User: A leucine on a helix, with acidic loop residues nearby, marks this site on a putative sulfur carrier protein from Gammaproteobacteria. How does my nanobody meet it?

Target: MSTIQVELPAALQPLADGAAVMALDGTSVGDALAALQARHLAVGQRILTRGGALREHVNIFLDEDDVRALAGLETPLAGYRRMTIVPSVAGG

Starting nanobody: DVQLQESGGGLVQAGGSLRLSCAASGSIFSGNAVGWWRQAPGKEREFVARISPSGGPVLADSVKGRFTISIDSAENTLALQMNRLKPEDTAVYYCFAASGRLYWGQGTQVTVSS

Predicted starting complex, target first:
Amino acid sequence: MSTIQVELPAALQPLADGAAVMALDGTSVGDALAALQARHLAVGQRILTRGGALREHVNIFLDEDDVRALAGLETPLAGYRRMTIVPSVAGG
Amino acid sequence: DVQLQESGGGLVQAGGSLRLSCAASGSIFSGNAVGWWRQAPGKEREFVARISPSGGPVLADSVKGRFTISIDSAENTLALQMNRLKPEDTAVYYCFAASGRLYWGQGTQVTVSS
């Protein structure tokens, strides 16, 4: 079980009561995102599909590592300090 | 389809050193997050060290200054140099790689006697 500092893009912050950063617990990226969705449903819906997969236009970084290049939602959080959520289609 | 195999474990006195190696059946140590975890009896698996695609080595606080992680590109191996070993370092050490999915080695036992 690890704690990760999750940074939200400006577009999602209103859906998280204005929070730009929050601490979430989990073993994996998927666990942390599930915790995020449990706390702020609308944020989670912008990040995950109904089936629980990461939406194609959303990128997630652990520190500076792209999660898709790692193990996706199964990627362990241990050893990372920060998770950054970045929409890839934001206005070119 | 990538297989990871650890070697270099064994019994060592406290204060001693060991060097673990992880060989891969494919080119997995370039461009991926690779590293080492360990599991002591009765405990959860614990992060030890990682080299990531975008950054240099990251080590757990408990091993900083004692362990060094490196990739030997000529040998296609991932190494963990463990110095000033303590009994608390006794565990099964696992090589791992994150490349689209998680890959784990079989583990190698490290036992540090007082």

Advisor: Every structure and outcome here is a computed prediction, with nothing measured at the bench. Numbering is sequential along each chain, not an antibody scheme.

That leucine, target Leu70, touches binder Pro53 and Ala98 and shares a backbone hydrogen bond with binder Gly100. The binder's framework residues Trp37 and Phe47 cover target Pro76, Ala78 and Gly79, while its CDR2 reaches target Glu64, Asp65 and Tyr80.

User: In CDR3, Ser99 grazes target Ala69 and Leu70, beside Gly100's backbone bond. If the starting design, our incumbent, acquires S99L/G100D, which way would binding move?

Advisor: Sharply downward, the prediction says, with no reliable pose. Replacing glycine may strain the backbone that meets target Leu70, though neither mutation is tested alone.

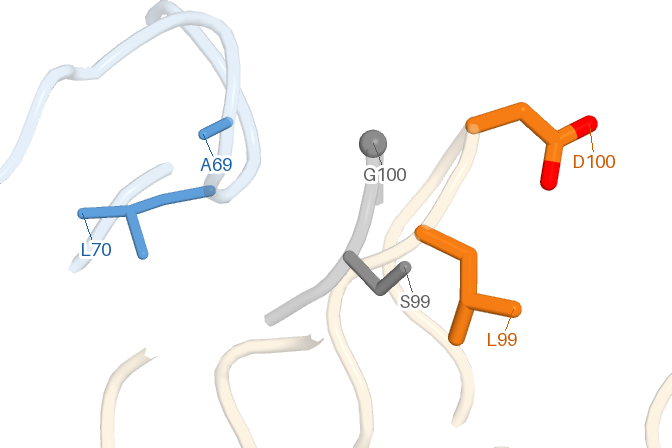
S99L/G100D near target Ala69 and Leu70, with old side chains gray, new ones orange and target residues blue. The close-ups each come from a single predicted structure, whose polar contacts are dashed; only those that persist from model to model count as bonds in the text.

User: Arg101 in CDR3 brushes target Leu70 and Ala71. Is the R101W variant a stronger or weaker binder than the incumbent?

Advisor: A far weaker one, as modelled. It finds no convincing placement, perhaps because a rigid indole fits this edge less easily than flexible arginine.

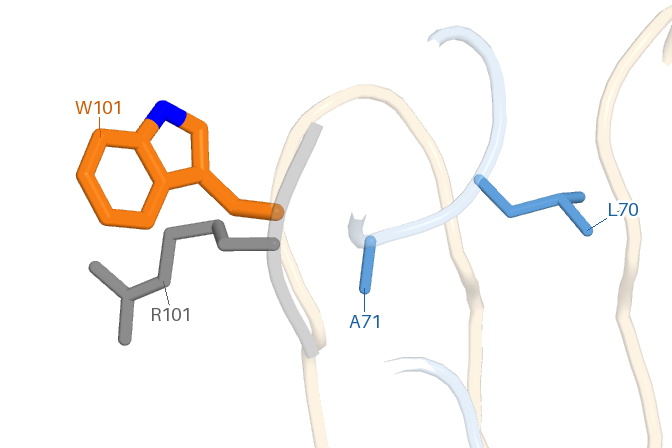
R101W beside target Leu70 and Ala71.

User: Ala98 in CDR3 rests against target Leu70. Does A98M compromise binding?

Advisor: No, it's a predicted improvement and becomes the incumbent. Methionine keeps target Leu70 and reaches Ala71 and Thr75. Its longer nonpolar chain probably fills space that alanine leaves empty, although binder Pro53 loses target Leu70 and binder Leu102 loses target Ala71.

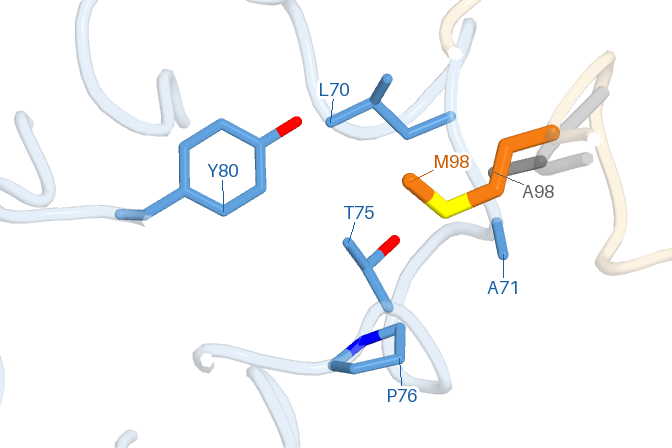
A98M among target Leu70, Ala71, Thr75, Pro76 and Tyr80.

User: Arg50 in CDR2 hydrogen-bonds to the target backbone at Ala78 and Gly79 and lies against Gly79 and Tyr80. Where would R50S take binding?

Advisor: Far downward, in the prediction. No dependable pose emerges, and serine is probably too short to reach that loop.

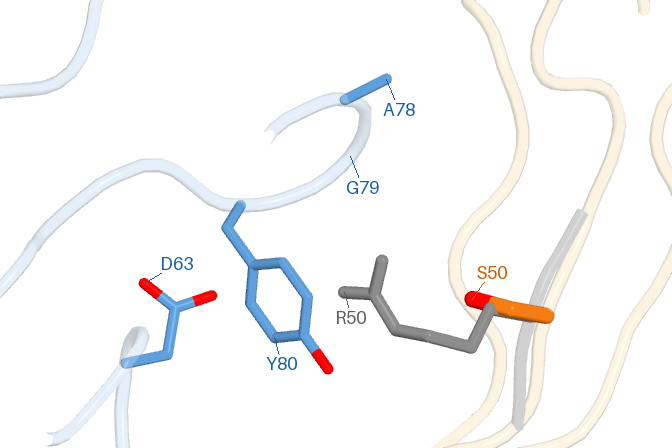
R50S laid onto the earlier pose, with target Asp63, Ala78, Gly79 and Tyr80.

User: With a ring facing that same loop, is R50Y stronger or weaker than the incumbent?

Advisor: Much weaker, as computed, again without a settled pose. Bulk alone apparently cannot replace arginine's shape and hydrogen bonding.

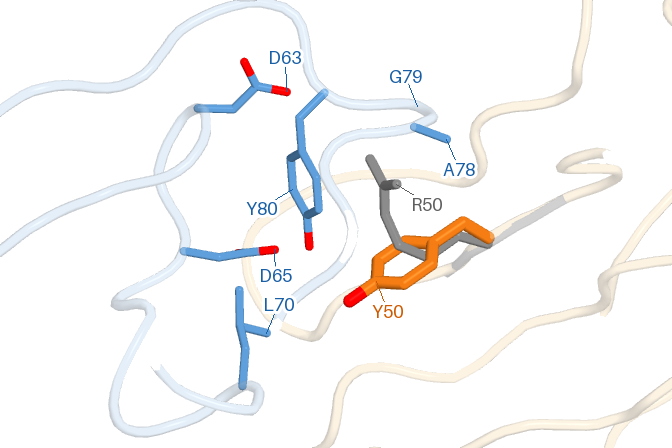
R50Y laid onto the earlier pose, near target Asp63, Asp65, Gly79 and Tyr80.

User: Asn32 in CDR1 has no lasting contact, and Leu102 in CDR3 touches target Pro76. Does N32G/L102N compromise binding?

Advisor: No, predicted binding improves, and both mutations join A98M in the incumbent. Asn102 hydrogen-bonds to the backbone of target Glu74, and Gly32 skims target Ala69 and Leu70. Binder Phe96 now meets target Pro76, and binder Ser54 bonds to the backbone of target Glu64. The new amide bond, extra room near the helix, or both could be responsible.

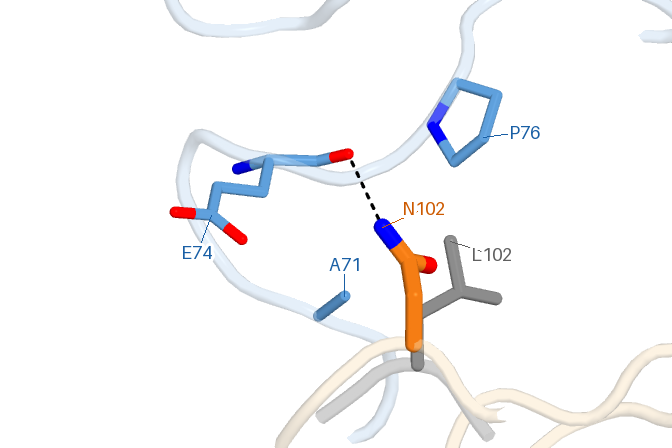
L102N beside target Ala71, Glu74 and Pro76.

User: Ser54 in CDR2 leans on target Glu64 and hydrogen-bonds to its backbone and to target Asp65. Which way would S54A move binding?

Advisor: Probably nowhere; the prediction stays about flat, so serine remains. Alanine loses both bonds but still touches target Glu64, suggesting those bonds add little.

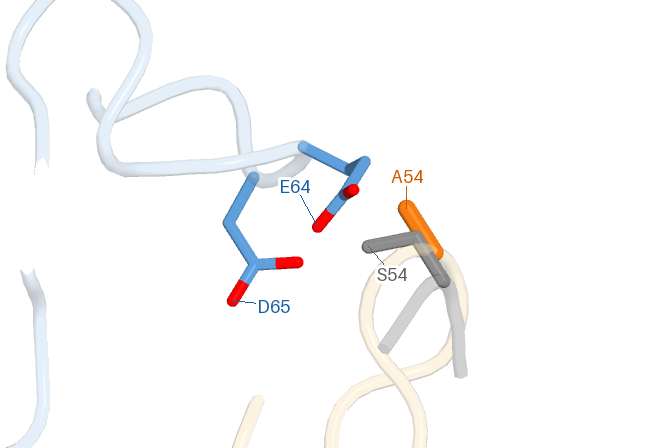
S54A beside target Glu64 and Asp65.

User: In CDR1, Gly31 grazes target Ala69, and Gly32 grazes target Ala69 and Leu70. Is G31F/G32F stronger or weaker?

Advisor: It is predicted to be far weaker, with no credible pose. Two rings probably crowd a loop that passes close to the target helix.

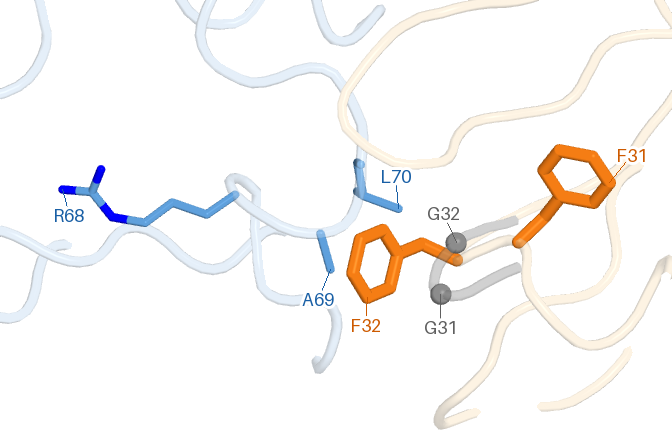
G31F/G32F laid onto the earlier pose, with target Arg68, Ala69 and Leu70.

User: Ser52 in CDR2 hydrogen-bonds to target Asp65. Does S52R compromise binding?

Advisor: Yes, modelled binding falls. Arginine lies against target Asp65 and forms a salt bridge with it, but binder Ser54 loses its hold on target Glu64 and Asp65. The long side chain may push its own loop away.

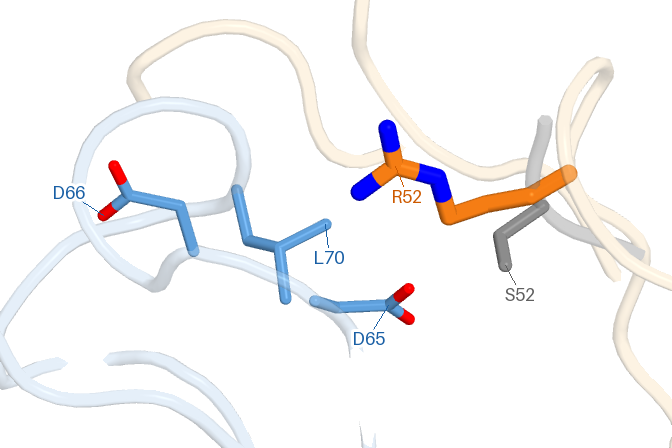
S52R with target Asp65, Asp66 and Leu70.

User: Back at the CDR1 glycines that skim the target helix, where would G31W/G32F send binding?

Advisor: Steeply downward, by prediction. Neither ring finds a stable contact, which again suggests too little room for bulk.

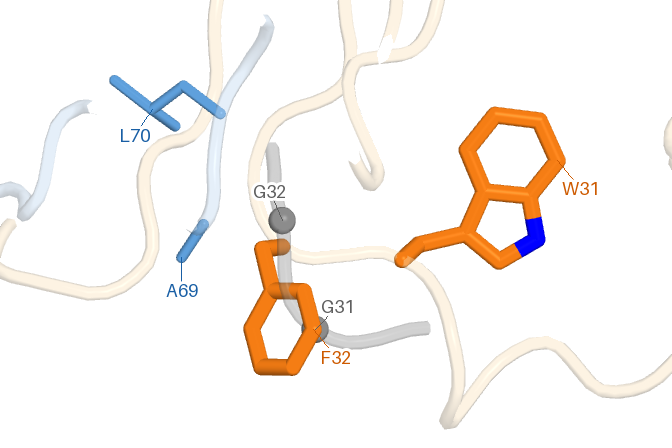
G31W/G32F near target Ala69 and Leu70.

User: Binder Ser52 bonds to target Asp65, and binder Asn102 to the backbone of target Glu74. Is S52D/N102L stronger or weaker?

Advisor: Far weaker, as computed, and its placement is uncertain. Aspartate may repel target Asp65, and leucine's side chain cannot hydrogen-bond, but their effects aren't separated.

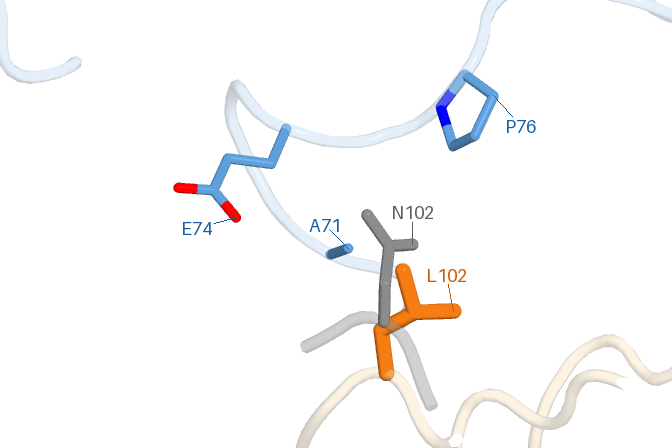
N102L laid onto the earlier pose, with target Ala71, Glu74 and Pro76.

User: Binder Arg50 now bonds to the backbone of target Gly79 and contacts both it and Tyr80, while binder Ser99 brushes target Ala69 and Leu70. Does R50H/S99F compromise binding?

Advisor: No, it's expected to roughly match the incumbent, which stays. His50 loses the bond but still lies against target Gly79 and Tyr80, and Phe99 remains peripheral. A compact polar ring may fit where tyrosine doesn't, though Phe99 could be masking a cost.

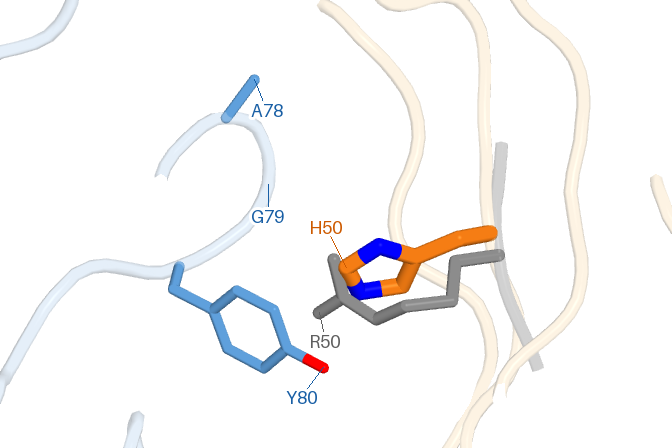
R50H beside target Ala78, Gly79 and Tyr80.

User: Binder Ser54 still contacts target Glu64 and Asp65. Which direction would binding take with S54G?

Advisor: Downward, in the model. Glycine makes a backbone hydrogen bond to target Asp65 but loses Glu64. Since alanine is tolerated, a small side chain probably helps by touching that glutamate or steadying the loop.

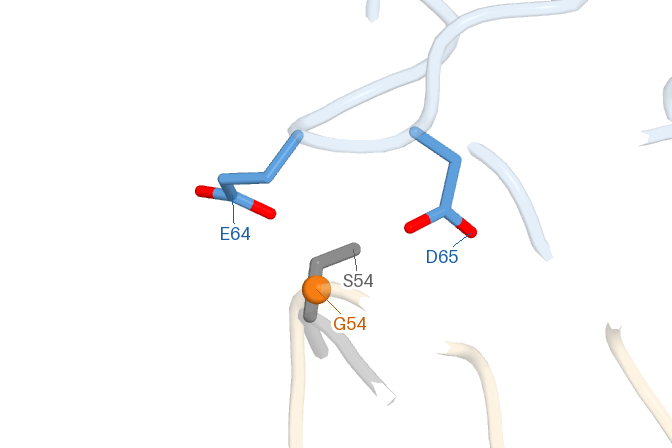
S54G beside target Glu64 and Asp65.

User: Binder Arg50 holds target Gly79 and Tyr80, and binder Arg101 now shares a backbone bond with target Leu70. Is R50W/R101F stronger or weaker?

Advisor: Much weaker is the prediction, with no well-defined pose. Either ring could be responsible, since a large aromatic at either position also fares badly alone.

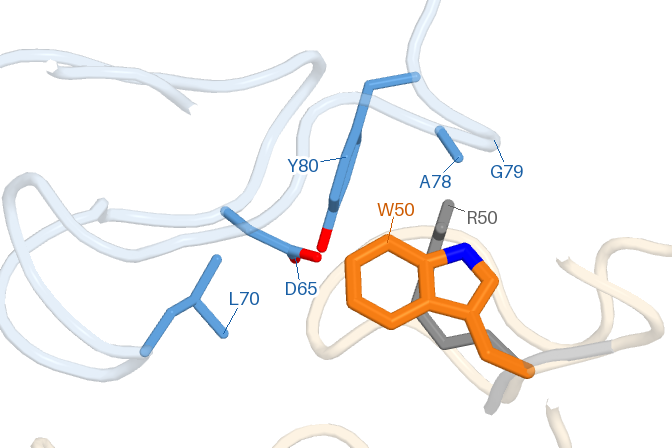
R50W laid onto the earlier pose, near target Asp65, Leu70, Gly79 and Tyr80.

User: Pro53 in CDR2 no longer keeps any target contact. Does P53K compromise binding?

Advisor: No, computed binding improves, and P53K enters the incumbent. The contacts don't explain it: lysine finds no steady partner, and binder Ser54 and Arg101 lose their hydrogen bonds to the target. A freer backbone or positive charge near the acidic loop might help.

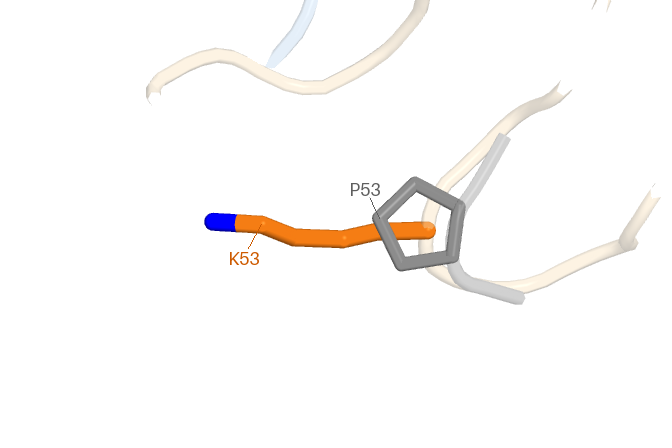
P53K, with no target residue close enough to be drawn.

User: Ala33 in CDR1 only just reaches target Leu70. Where would A33Y move binding?

Advisor: Far downward, as modelled, even though tyrosine presses against target Leu70 and Tyr80. The added contacts don't account for the loss; the ring may wedge the surfaces apart.

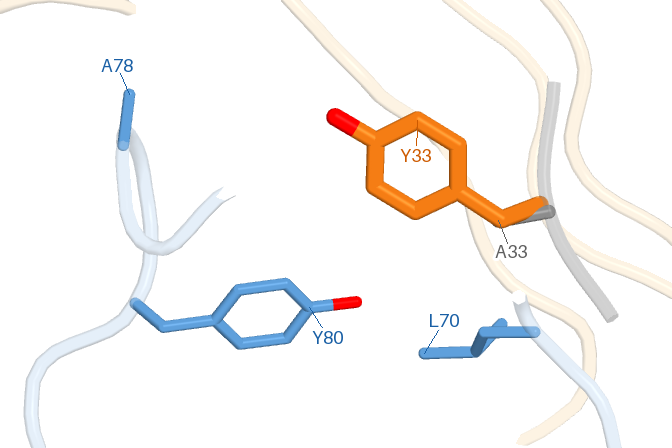
A33Y among target Leu70, Ala78 and Tyr80.

User: Binder Gly32 now shares a backbone hydrogen bond with target Ala69, and Gly55 in CDR2 grazes target Glu64 and Asp65. Is G32T/G55Y stronger or weaker?

Advisor: Weaker, by prediction. Thr32 loses that bond, and Tyr55 takes over from binder Ser54 against target Glu64. Binder Ser54, Gly100 and Arg101 gain hydrogen bonds to target Asp65, Ala69 and Leu70 respectively. Losing CDR1's close approach may outweigh these, though Tyr55 could also contribute.

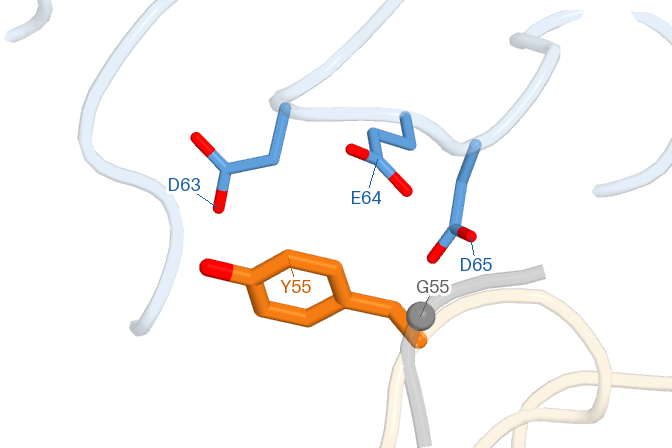
G55Y beside target Asp63, Glu64 and Asp65.

User: Binder Ala33 brushes target Leu70, and binder Asn102 bonds to the backbone of target Glu74. Does A33F/N102R compromise binding?

Advisor: Yes, severely in the prediction, leaving no trustworthy pose. A33Y makes the ring a suspect, but arginine may also forfeit asparagine's bond.

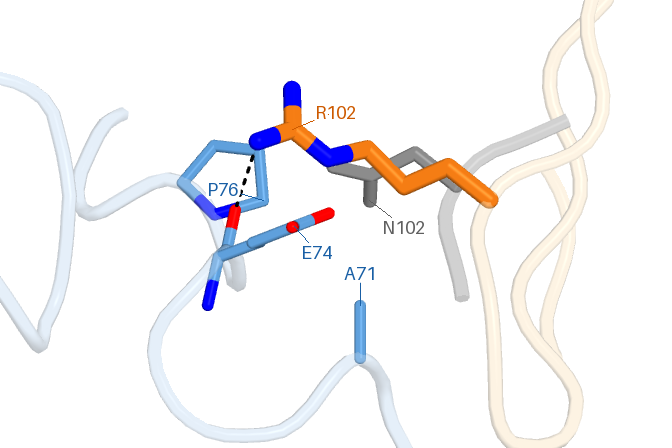
N102R laid onto the earlier pose, with target Ala71, Glu74 and Pro76.

User: Which design comes out best overall?

Advisor: N32G/P53K/A98M/L102N, which has a confidently modelled interface and is predicted to bind far better than the start.

Its sequence: DVQLQESGGGLVQAGGSLRLSCAASGSIFSGGAVGWWRQAPGKEREFVARISKSGGPVLADSVKGRFTISIDSAENTLALQMNRLKPEDTAVYYCFAMSGRNYWGQGTQVTVSS

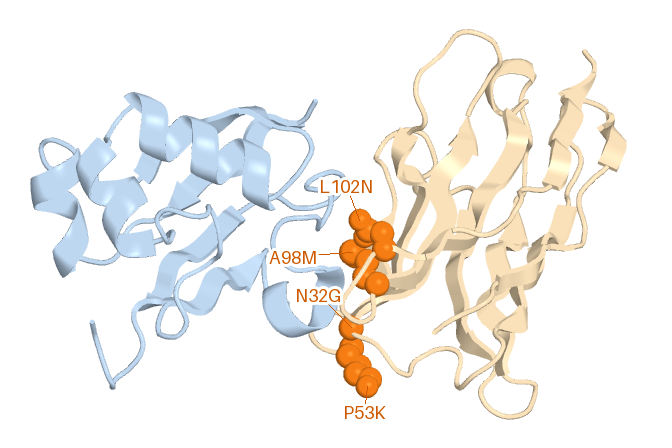
The final complex, with the target pale blue, the binder pale orange and side chains that differ from the start as orange spheres.

User: What does this target want from a binder?

Advisor: The predictions favor nonpolar packing bordered by hydrogen bonds. Binder Met98, the one packing gain shown by a single mutation, covers target Leu70 and Thr75. Binder Trp37, Phe47 and Phe96, never varied, lay aromatic rings over target Pro76, Ala78 and Gly79. Glycines at binder 32 and 100 bond backbone to backbone with target Ala69 and Leu70, and binder Asn102 offers an amide to the backbone of target Glu74.

In CDR2 they favor Arg50, which in the final model forms a salt bridge with target Asp63 and hydrogen-bonds to target Gly79 and Tyr80; histidine is tolerated there alongside S99F. They also favor Ser52 facing target Asp65, lysine over proline at binder 53, and serine or alanine at 54.

They disfavor aromatic rings at binder 31 to 33 and 101, serine or large aromatics at 50, arginine and possibly aspartate at 52, and glycine at 54. The evidence at 31, 32, 100 and 102 comes only from paired mutations, so those preferences are less certain.